# Editing a minibinder against a polyketide cyclase/dehydrase

The target is a polyketide cyclase/dehydrase, or possibly one domain of it.

Target sequence: MALAKVSKEFPVAPDRVWTVLTDPHRFEQWLTVHTKWKELPPAQLSAGATMTEVLSIMGMANTITFTVVDYDAPNTTKFSGTGMAGAQISFTLTVTPQGDNNSLVTIDAEFISQMMVGAIGGAIERASTRELDASLTKLAGLLA

Starting binder, 83 residues: SFEKNVQFNIKFLEEQAEEIKKKEEDGDDEDEVEKDKKSAKMFAEFIEDYFKDESKKVGGKKAEETIKEMEEAVSELKKKLFN

This is the structural model for those sequences.
Amino acid sequence: MALAKVSKEFPVAPDRVWTVLTDPHRFEQWLTVHTKWKELPPAQLSAGATMTEVLSIMGMANTITFTVVDYDAPNTTKFSGTGMAGAQISFTLTVTPQGDNNSLVTIDAEFISQMMVGAIGGAIERASTRELDASLTKLAGLLA
Amino acid sequence: SFEKNVQFNIKFLEEQAEEIKKKEEDGDDEDEVEKDKKSAKMFAEFIEDYFKDESKKVGGKKAEETIKEMEEAVSELKKKLFN
């Protein structure tokens, strides 16, 4: 198992952050692991909605059909799916208000696979954390 | 690029094999070290298969040379960890 959790404070109102963070058409502008959509999510996200995304992880293309397993606008949403070699992959996006014009954005990524234990799991954790940190930096630039 | 992605993973495999051997030399938990070795082998074989398939799509002498480097790296990881 590999777990990556990153957070960043944004000097941006929570509702505005939520709108950009959860807009699939914007992923290509900030989410560094995003390559493309094969099937765009519906305009209105809800639990049970599906979307098919190609992610680049360690230079390997992964086509994943995600299901929205939790959608609590404007606070949090979680997507889960199965990737290459049966790996279970989930992302949780959270916006926590830090006042009227400030927000804490948290991204939790979970990868469950027999290949991702011990030293390999730890290394994938570090690589994923680096990618998600870079993504949050790009998101900050987009919201500025 | 294909070549950059393969080279990144070759370096990743070399670093992981060295880290696991250091744990073994330092006398770390034998069960944990053995799990690390099996995980590294599974991952190495998985990425070898992935990039072999990608090299067929890319084609050409450069892709063939690059995948030979990956195969050698996987072989060396197996030798280092399983002897």

The site on the target is rich in methionine. It takes in a loop and strand from Met58 to Ala61, the nearby Met84 and Ala85, and a loop from Gln114 to Gly118 leading into a helix that carries Ala119, Ile120 and Ala123. The binder meets it with its first two helices.

All structures and effects here come from a prediction model and may not reflect real binding. Each variant is built on the best design so far, called the template.

## Q16Y

Is Q16Y likely to reinforce the interaction with the target? No, it is likely undermined. In helix 1, the binder's Gln16 rests against target Ile120, and tyrosine reaches Ala119 as well. However, binder Asp36 loses its hydrogen bond to the Ala119 backbone, Ala40 leaves target Ile120, and Met42 leaves target Gln114. The bulky ring may push the neighbouring helix out of place.

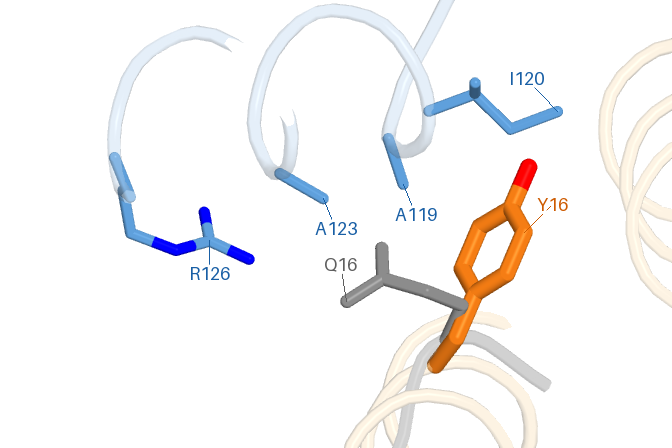
Q16Y beside target Ala119, Ile120, Ala123 and Arg126, with the old side chain gray, the new one orange and the target's residues blue. Here and below, any dashes link polar atoms that lie close in one sampled model; some don't hold up in repeat predictions, and the text doesn't count them.

## I47M

If I47M were made, would binding suffer? No, it is predicted to hold about steady. In helix 2, the binder's Ile47 lies against target Met60, which the new methionine only grazes. Binder Phe43 shifts from target Met58 to Met60, perhaps compensating. The template stays.

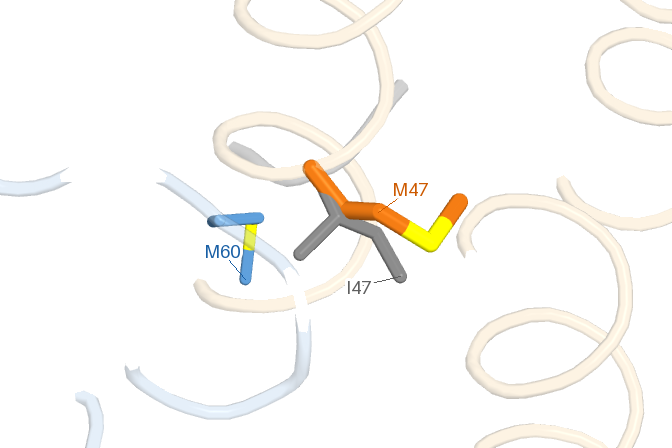
I47M with target Met60.

## F51M

How should the F51M variant rank against the template? Below it, in predicted binding. The binder's Phe51, further along helix 2, covers target Met60, whereas methionine only brushes Gly59 and Met60. Binder Phe43 gains contact with target Met115, but that apparently cannot replace a broad, rigid ring.

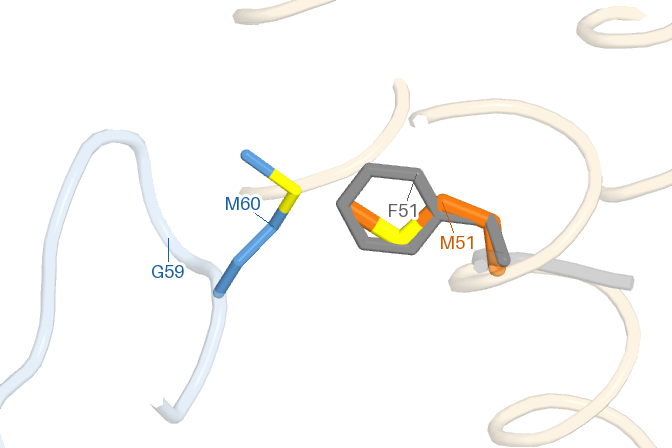
F51M with target Gly59 and Met60.

## F8M, S39I and Y50K

Are F8M, S39I and Y50K together likely to reinforce the interaction? No, it is likely badly undermined, and the model cannot place the binder reliably. In the template, Phe8 touches target Met58, Ser39 hydrogen-bonds to the backbone of target Met115 and Val117, and Tyr50 lies on target Met60 and Met84 while bonding to the Ala61 backbone. Isoleucine has no hydroxyl, and the other edits remove rings, but no single edit can be blamed.

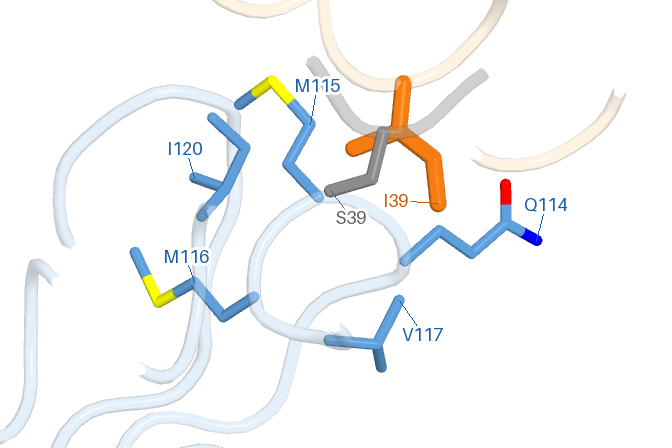
S39I with target Gln114, Met115, Met116, Val117 and Ile120.

## I47A

Would binding suffer with I47A? No, it is predicted to improve. Alanine still reaches target Met60, and binder Phe43 now joins it there without giving up Met58. A small side chain may let the helix settle more comfortably around Met60. This variant becomes the template.

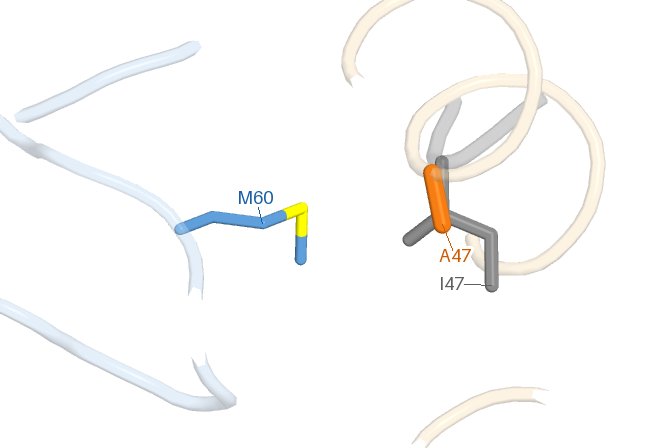
I47A with target Met60.

## D36E

Where should the D36E variant rank? Below the template, the model predicts. In helix 2, the binder's Asp36 touches target Ala119 and hydrogen-bonds to its backbone. Glutamate, one carbon longer, touches Gly118 instead and loses that bond. Binder Ser39 gains packing against target Val117, but Phe43 leaves target Met58. In this setting, the extra length seems to misplace the carboxylate.

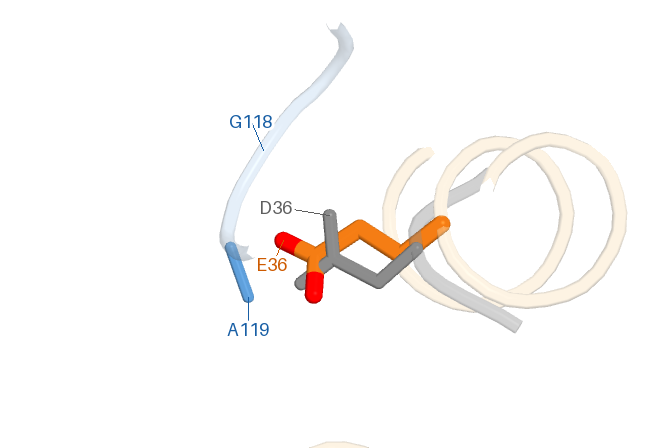
D36E with target Gly118 and Ala119.

## D36Q

Is D36Q likely to strengthen the interaction? No, it is likely weakened a great deal. Glutamine also trades target Ala119 for Gly118, and binder Phe43 again leaves target Met58. The contacts do not explain why it fares worse than glutamate. Charge may matter, since the exposed backbone NH groups at the start of a helix suit an acidic partner.

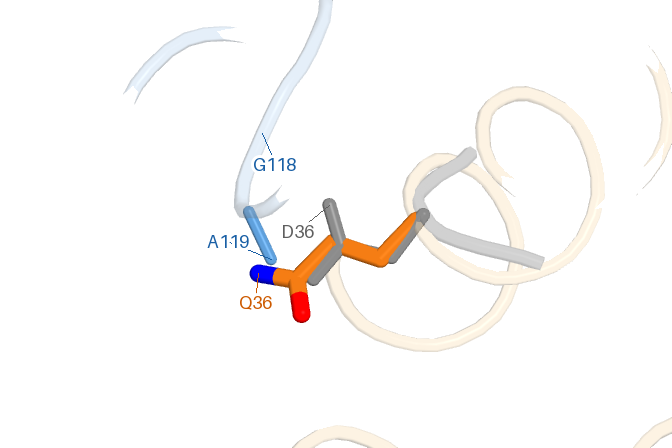
D36Q with target Gly118 and Ala119.

## M42L

If M42L were made, would binding suffer? No, it is expected to stay about the same. The binder's Met42, in helix 2, lies against target Gln114 and Met115, and the shorter leucine hardly reaches either. Close packing here therefore seems to contribute little. The template keeps methionine.

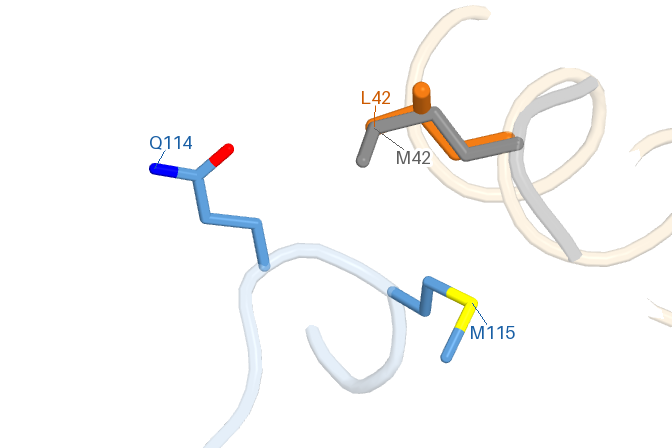
M42L with target Gln114 and Met115.

## F46K, Y50L and E71K

How should a variant with F46K, Y50L and E71K rank? Far below the template in predicted binding, with no dependable bound arrangement. The binder's Phe46 sits among target Met60, Met84, Ala85 and Met115, an oily setting for a charged lysine. Leucine at 50 cannot make tyrosine's bond to target Ala61. Binder Glu71, in helix 3, has no consistent target contact. The first two edits are the likelier causes, though neither is isolated.

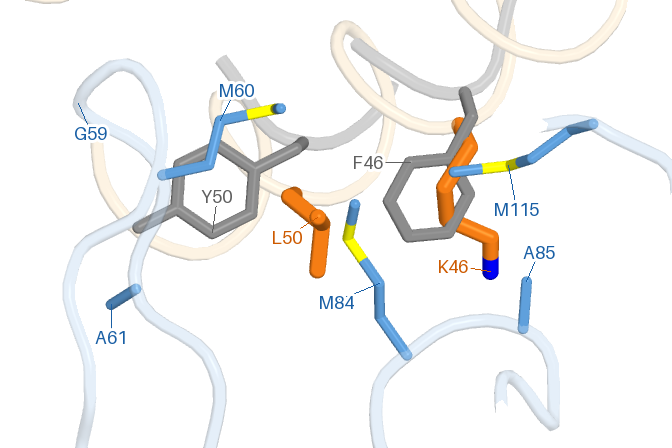
F46K and Y50L with target Gly59, Met60, Ala61, Met84, Ala85 and Met115.

## F8A, F12Y and F46L

Is the interaction likely to be reinforced by F8A, F12Y and F46L? No, it is likely much weaker, and the binder's position becomes uncertain. Alanine removes the ring that meets target Met58. Tyrosine adds a hydroxyl where binder Phe12, in helix 1, nestles among target Met58, Ile120 and Ala123. Leucine reshapes the contact with the methionine cluster. Any of these could contribute.

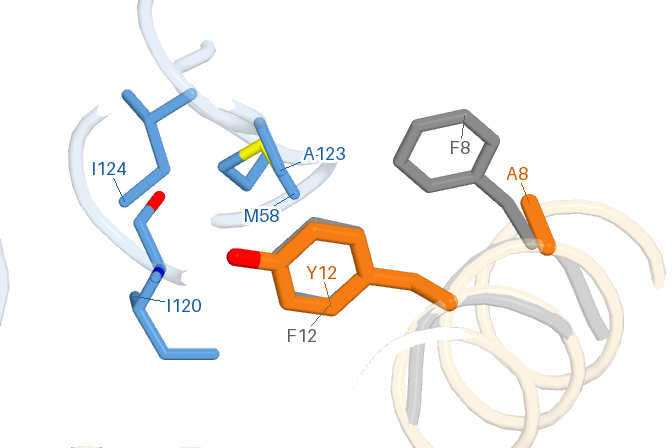
F12Y and F8A laid onto the earlier design's pose, with target Met58, Ile120, Ala123 and Ile124.

## F12R

Would F12R cost the binder anything? Yes, predicted binding suffers heavily, and no convincing complex emerges. This edit alone puts a charge against the nonpolar target residues Met58, Ile120 and Ala123. Burying arginine is costly, and target Arg126 and Arg130 nearby may also repel it.

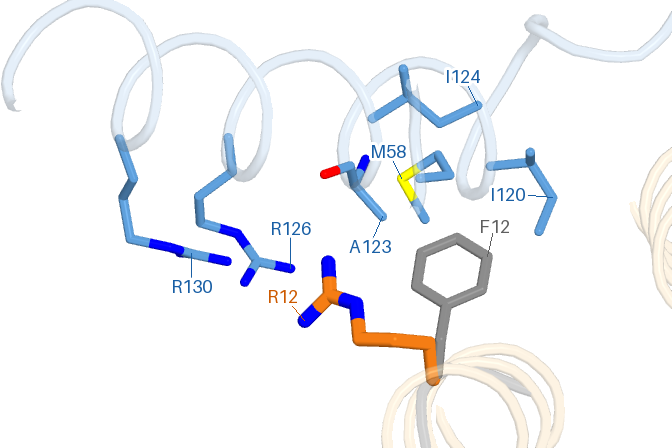
F12R laid onto the earlier design's pose, with target Met58, Ile120, Ala123, Ile124, Arg126 and Arg130.

## N5S, A40G and F51Y

Where should N5S, A40G and F51Y together rank? Below the template, by prediction. In helix 1, serine keeps binder Asn5's hydrogen bond to the target's Gly59 backbone but loses its packing there. In helix 2, glycine loses most of Ala40's contact with target Ile120, while tyrosine still covers target Met60. Thinner packing and glycine's poor helix propensity are plausible causes, but the edits cannot be separated.

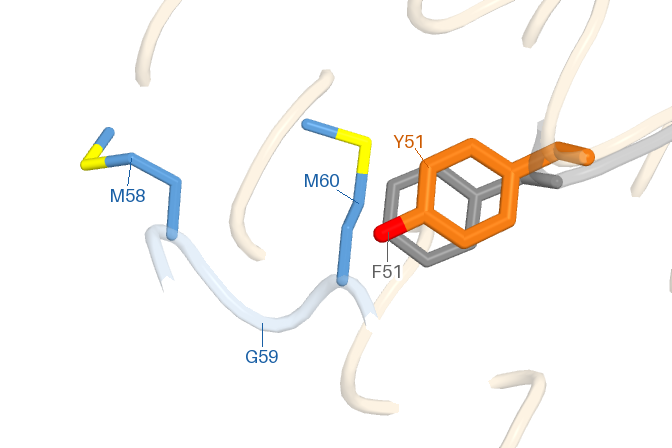
F51Y with target Met58, Gly59 and Met60.

## F46M

Is F46M likely to reinforce the interaction? Yes, it is likely reinforced. Methionine keeps the ring's contacts with target Met60, Met84 and Met115, giving up Ala85, and binder Ile20 in helix 1 now meets target Ala119. A flexible nonpolar chain may fit between the methionines more easily than a rigid ring. The template now carries I47A and F46M.

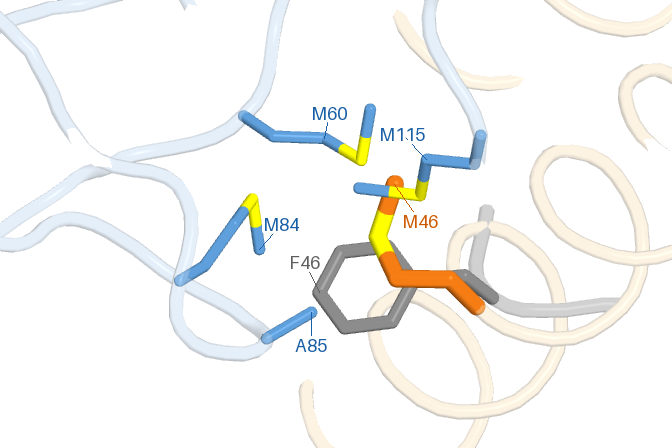
F46M with target Met60, Met84, Ala85 and Met115.

## N9E, S39G and A40S

If N9E, S39G and A40S were made, would binding suffer? Yes, severely in the prediction, which settles on no trustworthy placement. The binder's Asn9, in helix 1, hydrogen-bonds to the backbone of target Met58, and glutamate cannot donate a hydrogen as an amide does. Glycine removes the Ser39 hydroxyl beside the target's loop, and serine at 40 puts a polar group against target Ile120. Their separate costs are unknown.

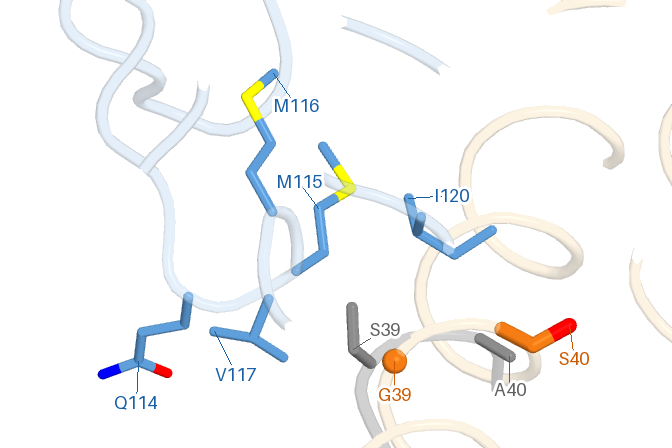
S39G and A40S with target Gln114, Met115, Met116, Val117 and Ile120.

## N9A, I20V and Y50K

How should a variant with N9A, I20V and Y50K rank? Far below the template in computed binding, again without a reliable complex. Alanine cannot make the side-chain bond to target Met58, valine shortens the reach toward target Ala119, and lysine replaces the ring on target Met60 and Met84. Every variant that replaces binder Tyr50 is predicted to fare badly, but always alongside other edits.

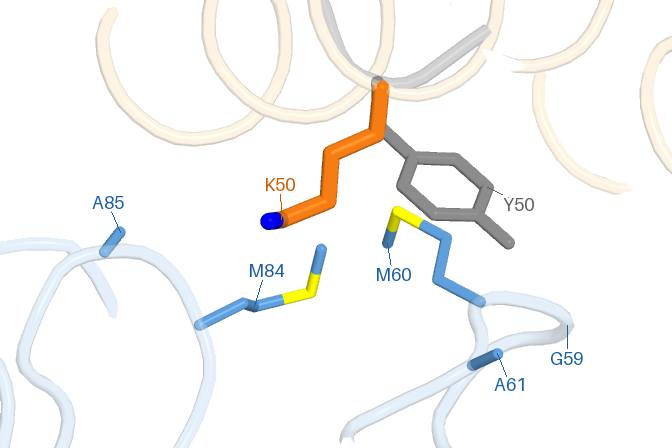
Y50K laid onto the earlier design's pose, with target Gly59, Met60, Ala61, Met84 and Ala85.

## F12M, Q16A and D36E

Are F12M, Q16A and D36E likely to reinforce the interaction? Yes, it is likely reinforced a great deal. Binder Met12 keeps the contacts with target Met58, Ile120 and Ala123, while Ala16 meets Ala119 in place of Ile120. Glu36 lies along target Val117 and Gly118 and this time holds the Ala119 backbone bond. Binder Glu19 also reaches Ala119, and Ser39 adds backbone bonds to target Gln114 and Met116.

D36E alone lowered predicted binding on an earlier template, so its effect seems to depend on its surroundings. Slimmer side chains at 12 and 16 may let the target sit closer, though the credit belongs to the combination. All three edits enter the template.

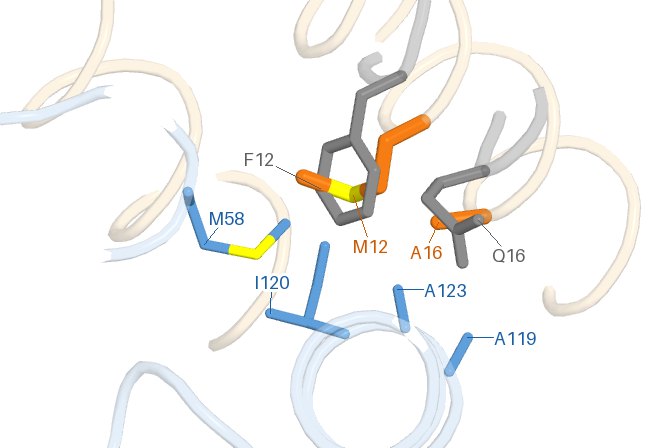
F12M and Q16A with target Met58, Ala119, Ile120 and Ala123.

## L13V, M46D and A47V

Would binding suffer with L13V, M46D and A47V? Yes, it is predicted to fall sharply. Valine loses binder Leu13's faint touch on target Ile120. Aspartate at 46 leaves target Met60 and Met84 and only skims Ala85 and Met115, while Val47 still meets Met60. Binder Met12, Ala16 and Glu36 lose target Ile120, Ala119 and Val117 respectively. A charge among the methionines is the likeliest cause, though it is not tested alone.

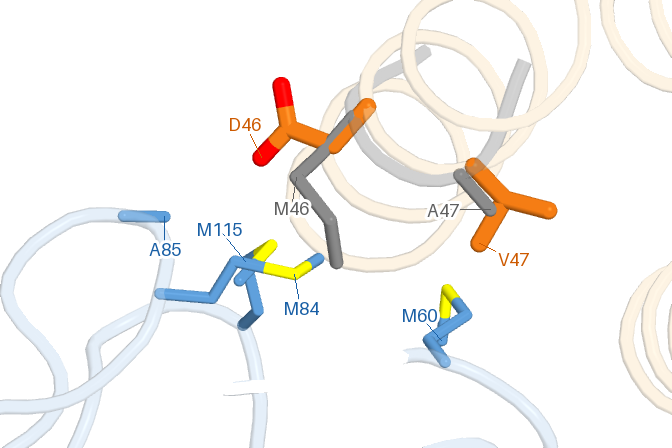
M46D and A47V with target Met60, Met84, Ala85 and Met115.

## What the target wants

The best design carries F12M, Q16A, D36E, F46M and I47A. Its predicted binding is far better than the starting binder's, and its interface is modelled with confidence.

Final sequence: SFEKNVQFNIKMLEEAAEEIKKKEEDGDDEDEVEKEKKSAKMFAEMAEDYFKDESKKVGGKKAEETIKEMEEAVSELKKKLFN

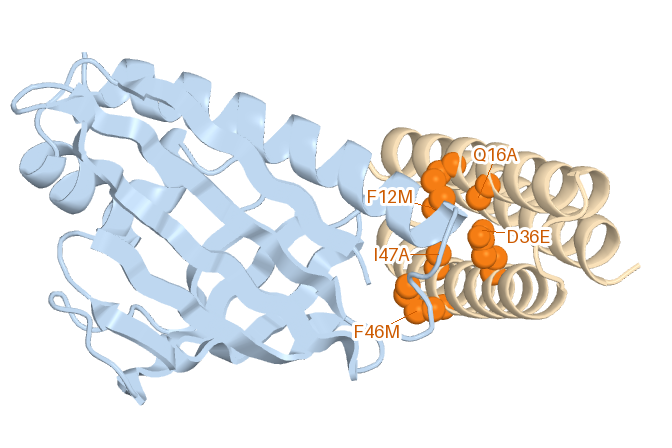
The whole final complex, with the target pale blue, the binder pale orange and the side chains that differ from the start as orange spheres.

The predictions favor a nonpolar core with room to settle. On the binder, that means methionine at 46 among the target's methionines, methionine at 12 against target Met58 and Ile120, and alanine at 47 and 16, with 12 and 16 supported as part of a combination. Phe43 spans target Met58, Met60, Met115, Ile120 and Ile124, although it is never edited. A ring is preferred to methionine at 51, while 42 tolerates leucine.

Around that core, the favored design bonds to the target's backbone through Asn5, Asn9, Ser39, Tyr50 and an acid at 36, where the better length depends on the surrounding residues. The case for keeping the first four, along with Phe8 and Ala40, rests on contacts and grouped edits. The predictions argue against arginine at 12, tyrosine at 16, glutamine at 36 and, less directly, a charge at 46 or 50.